A lone tryptophan, in a helical turn near the end of the chain, marks one edge of the binding site on the citrate lyase acyl carrier protein of Edwardsiella ictaluri.

The target's sequence is: MKINHAAVAGTLESSDVMVRIAPIEDDQALDLQISSSVEKQFGDAIRATVLDVLNRYQVRGIQLIVDDKGALDCVLRARLETLLARAADLVSLPWEDRA

The starting design, an 87-residue minibinder, is: SRKMLKKIAQKLFDKIVKTALNNGFEKEGNELIAELKKHGEFSQDALSAIAKIMDRAIHKSKPSQAKAVKKLLLLLRKLVIVVDFLN

Every structure and binding outcome here is a prediction, with no measured affinity behind it.

In the starting model, the binder's helix 4 lies along the target helix that carries C74, R79 and R86, and reaches the target's L93 and that tryptophan, W95. The binder's helix 3 meets the target loops around S15 and L72. Each variant is made from the best design so far and compared with it.

Problem: What does a negative charge in binder helix 3, Q44->E, do?

Solution: It is predicted to diminish binding. Glutamine's hydrogen bond to target R79 becomes a salt bridge, and the glutamate also touches target T11. However, it lies close to target D16, and repulsion between the two acids may outweigh those gains.

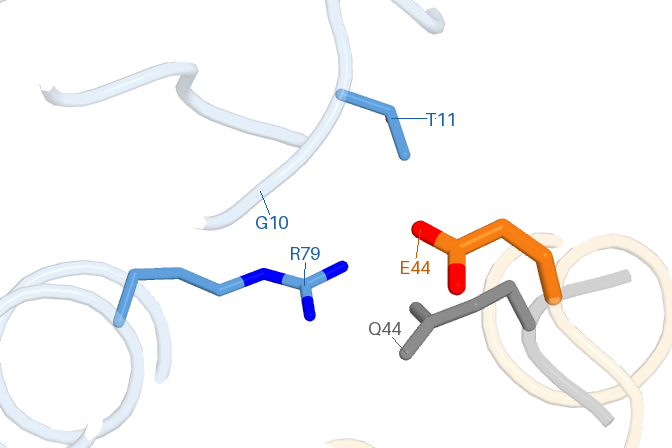
Q44->E near target G10, T11 and R79, with the old side chain in gray, the new one in orange and the target's residues in blue. Only one of the repeated predictions is pictured each time, with dashes for its possible hydrogen bonds; only those that persist from model to model count as bonds in the text.

Problem: How does a small polar residue fare in helix 4, with L73->S?

Solution: This variant is predicted to bind far better and becomes the best design so far. Serine touches target C74, as leucine does. The gains appear in helix 3: binder K52 forms a salt bridge with target E13, while binder D55 and I58 settle against target S15 and L72, respectively. Removing bulk may let the binder seat more closely.

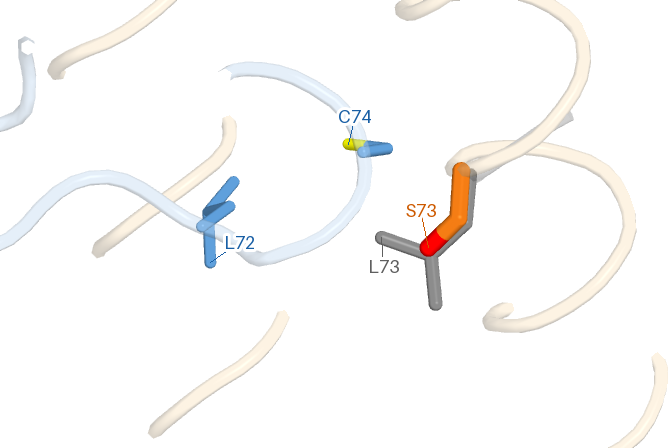
L73->S beside target L72 and C74.

Problem: Does the length of an acid in helix 3 matter, as in D55->E?

Solution: The variant underperforms in silico. Glutamate keeps the hydrogen bond to target S15 and the contact with target L72, but no longer nestles against S15. Its extra methylene may fit these loops awkwardly.

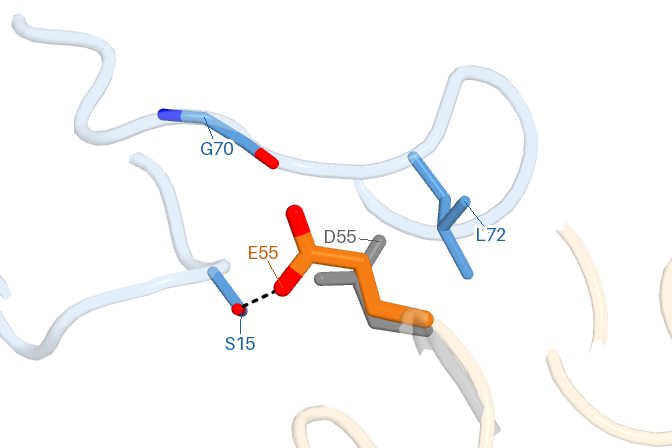
D55->E with target S15, G70 and L72.

Problem: What if the same position turns hydrophobic, with D55->I?

Solution: Affinity is expected to fall. Isoleucine rests against target S15 and L72 but cannot make aspartate's hydrogen bond, and binder K52 loses its salt bridge to target E13. The combined loss may account for the drop.

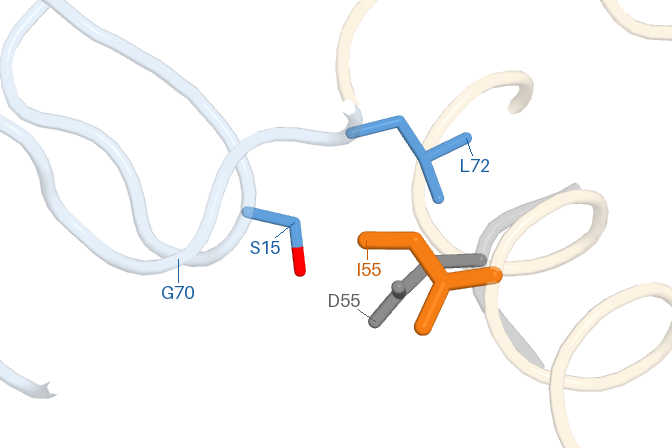
D55->I among target S15, G70 and L72.

Problem: How does a large aromatic residue do in helix 3, with Q44->W?

Solution: It is predicted to bind far worse. The hydrogen bond to target R79 disappears, and the ring only grazes that arginine and target R86. Tryptophan seems to find no pocket to repay the lost polar contact.

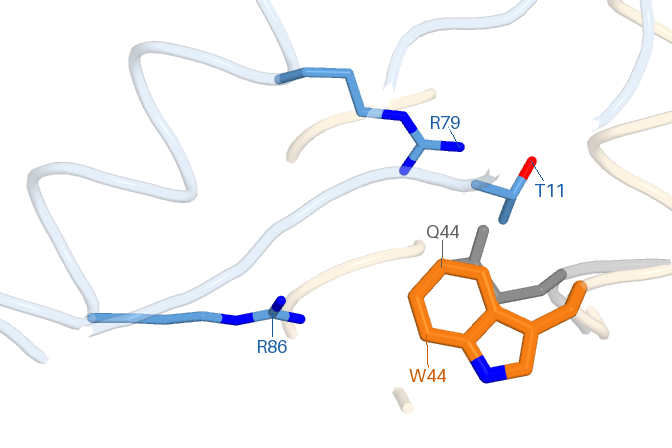
Q44->W alongside target T11, R79 and R86.

Problem: What comes of an extra methyl group in a binder loop, S43->T?

Solution: Predicted binding is essentially unchanged, and serine stays. Neither residue makes lasting contact with the target, which probably explains the indifference.

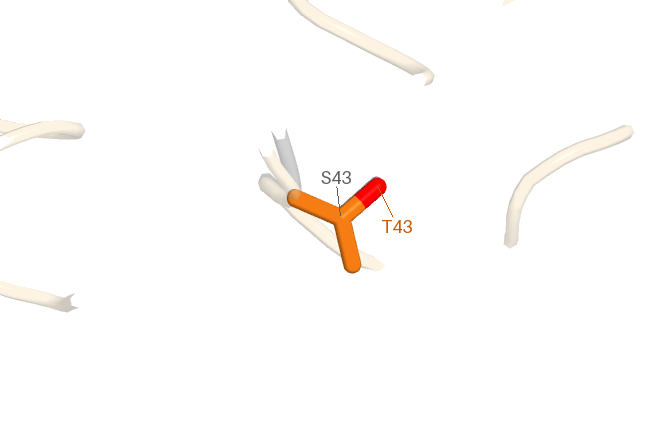
S43->T, with no target residue near enough to show.

Problem: What happens when binder helix 1 takes on an acid, L5->D?

Solution: The mutation is expected to reduce affinity. Leucine lies against target L93, whereas aspartate finds no steady partner. Binder I81, V82 and F85 also lose touch with target P94, L93 and V91, respectively, suggesting that the leucine supports a whole hydrophobic cluster.

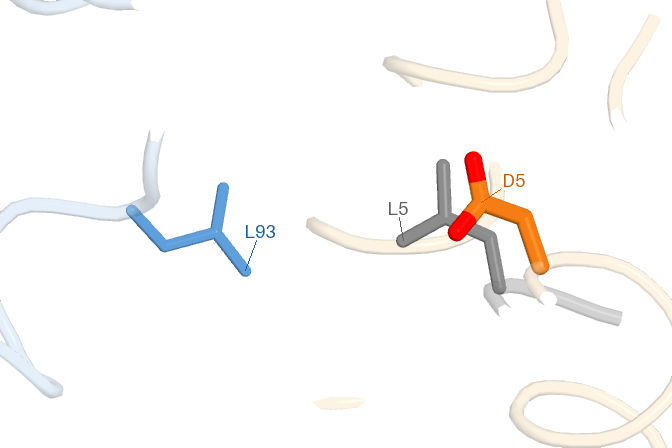
L5->D next to target L93.

Problem: What is the effect of lengthening an acid in helix 4, D84->E?

Solution: The variant underperforms by a wide margin in silico. Aspartate forms a salt bridge with target R79, a hydrogen bond with target T82 and a backbone hydrogen bond with target R86. Glutamate adds a salt bridge to R86 and a hydrogen bond to the backbone of target G10, but gives up the bond to T82.

Elsewhere, binder I8 gains contact with target W95, while binder K52, D55 and V82 lose contacts with target E13, S15 and L93, respectively. The longer side chain may shift the binder at a cost across the interface.

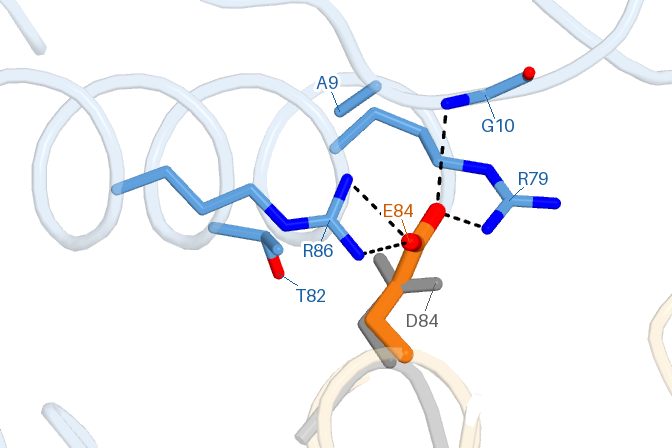
D84->E amid target A9, G10, R79, T82 and R86.

Problem: Does a positive charge on the binder's last residue, N87->R, make a difference?

Solution: The two designs perform about equally in silico, so asparagine remains. Either side chain merely brushes target R86, apparently too loosely to matter.

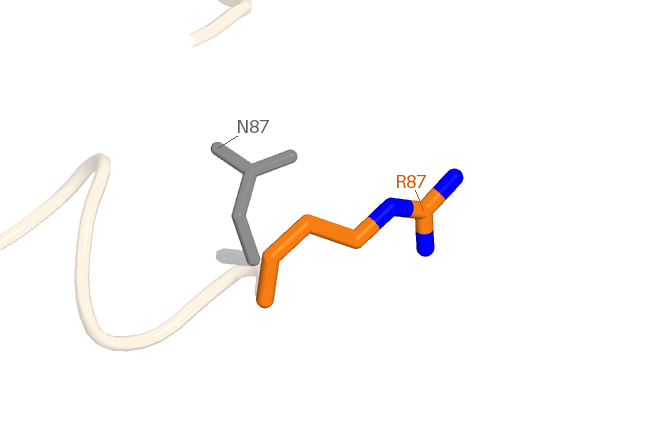
N87->R, with no target residue close enough to appear.

Problem: How does helix 4 respond to K78->P?

Solution: This variant is predicted to bind worse. Proline still touches target W95, as lysine does, but binder L5 and V82 come away from target L93, and binder I81 from target P94. Lacking a backbone NH, proline may distort the helix that presents much of this cluster.

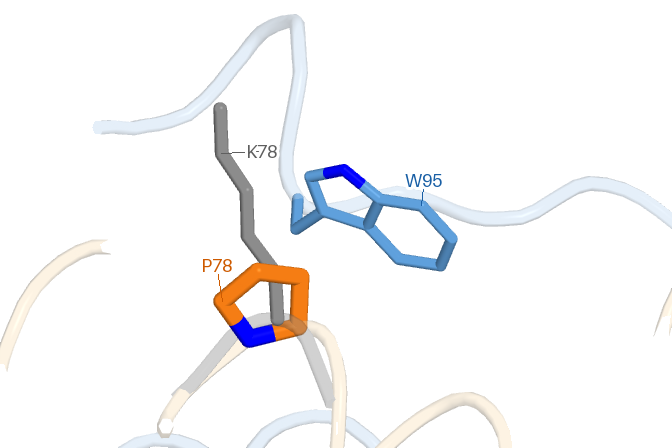
K78->P beside target W95.

Problem: What about trading acid for aromatic in helix 4, with D84->Y?

Solution: A large reduction in affinity is expected. The binder can no longer be placed reliably on the target, so no new contacts can be described. Tyrosine lacks the charge to pair with target R79 and is probably too bulky for aspartate's niche beside target T82.

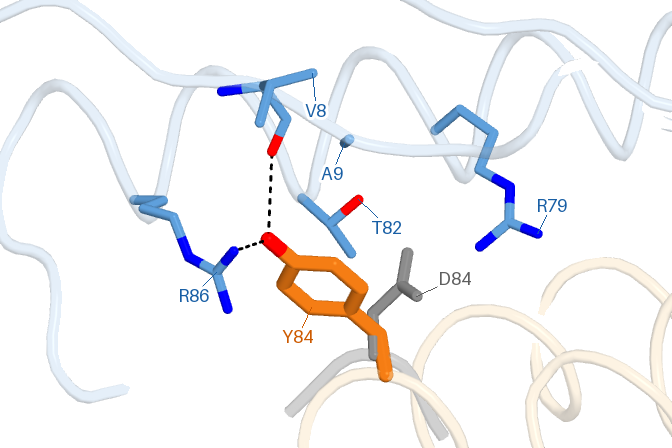
D84->Y with target V8, A9, R79, T82 and R86.

Problem: What does a much larger side chain in helix 3, A51->Y, bring?

Solution: It is predicted to diminish binding. Alanine hardly reaches target S15, while tyrosine contacts target S15, D16 and V75 and hydrogen bonds to target R79. Yet binder K52 loses its hold on target E13 and S14, and binder D55 its hydrogen bond to S15. The ring may make room by displacing its neighbors.

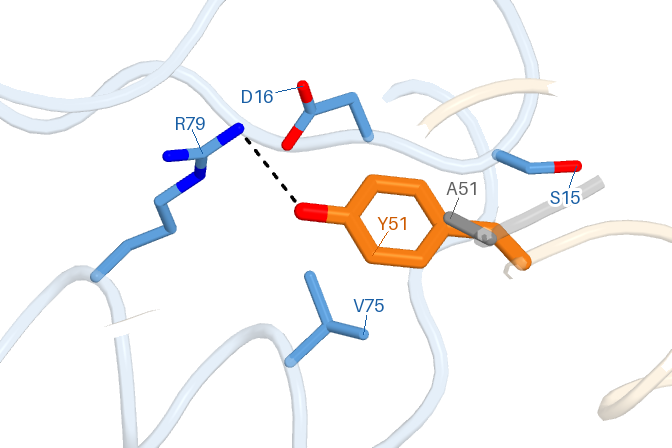
A51->Y near target S15, D16, V75 and R79.

Problem: What follows a charge reversal in helix 3, D55->R?

Solution: Computed binding holds about level, and the mutation is not kept. Arginine still leans on target S15 and L72, and trades the hydrogen bond to S15 for one to the backbone of target G70. A negative charge does not appear essential here.

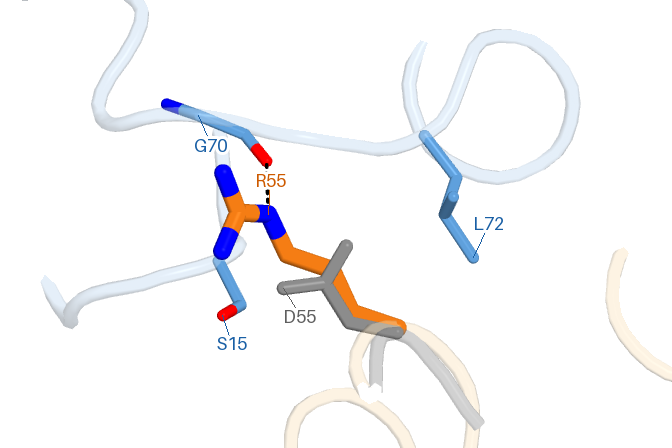
D55->R alongside target S15, G70 and L72.

Problem: How does an aromatic ring compare with lysine in helix 4, in K78->F?

Solution: Phenylalanine underperforms in silico. It gives up lysine's contact with target W95 and only skims target R98 and A99. The same contacts with target L93 and P94 vanish as with proline, so losing lysine may itself unsettle the cluster, with or without helix distortion.

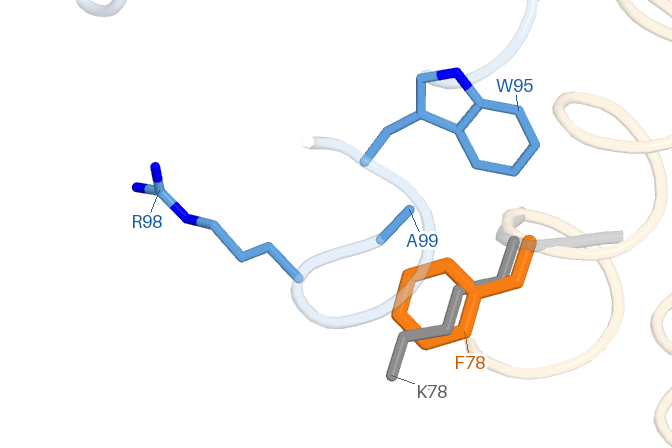
K78->F with target W95, R98 and A99.

Problem: What does a small neutral residue do in helix 3, with D55->S?

Solution: Expected affinity is about the same, and aspartate stays. Serine keeps only the contact with target L72, so the hydrogen bond to target S15 looks dispensable. The contacts do not fully explain why serine and arginine are tolerated while glutamate is not.

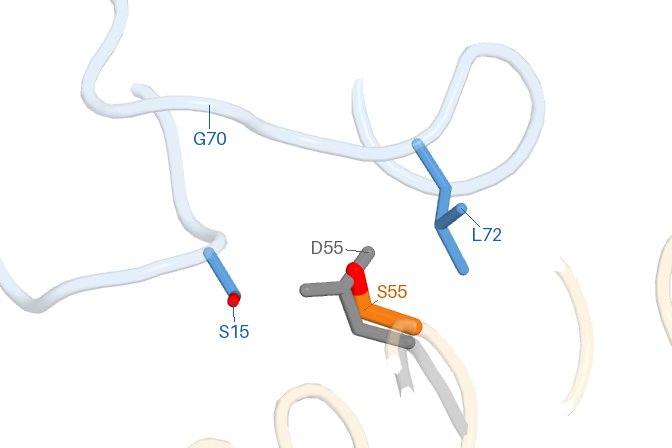
D55->S near target S15, G70 and L72.

Problem: How does a branched aliphatic residue fare in helix 3, with A51->I?

Solution: It is predicted to boost binding, and this variant becomes the best design so far. Where alanine scarcely meets target S15, isoleucine fits against both S15 and target V75. It seems to fill the gap without the disruption that accompanies tyrosine.

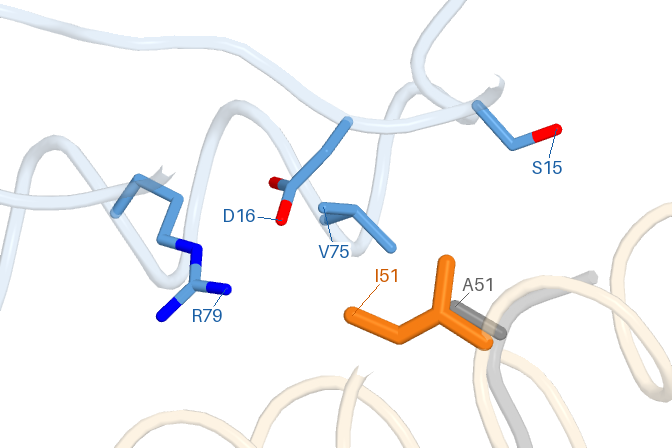
A51->I among target S15, D16, V75 and R79.

The best design overall carries A51->I/L73->S. Its interface is confidently modelled, and it is predicted to bind far better than the start.

Its sequence is: SRKMLKKIAQKLFDKIVKTALNNGFEKEGNELIAELKKHGEFSQDALSAIIKIMDRAIHKSKPSQAKAVKKLSLLLRKLVIVVDFLN

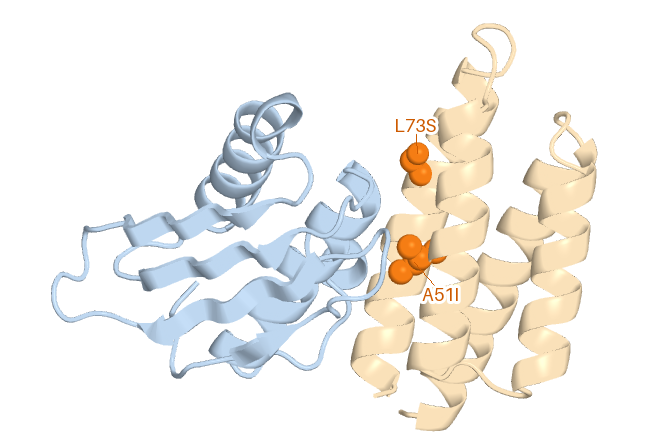
The final complex, with the target in pale blue, the binder in pale orange and the side chains of A51->I/L73->S as orange spheres.

For this target, the predictions favor a binder whose helix 4 carries most of the interface. Binder L76 and V80 cover the target helix, while binder I81, V82 and F85, joined by L5, meet the target's stretch from V91 to W95. Binder position 84 calls for a short acid that engages target R79 and T82 together, with glutamate and tyrosine both strongly disfavored. Position 73 does much better with serine than leucine, and position 78 prefers lysine against target W95 to proline or phenylalanine.

In binder helix 3, the models favor a medium-sized hydrophobic residue at 51, facing target V75, with K52 free to pair with target E13. Position 55 accepts aspartate, serine or arginine more readily than glutamate or isoleucine. Glutamine is preferred to glutamate or tryptophan at 44, although it is not among the final model's steady contacts. Above all, the predictions argue against burying an acid in the hydrophobic cluster at position 5, and against larger side chains that win local contacts while their neighbors lose theirs.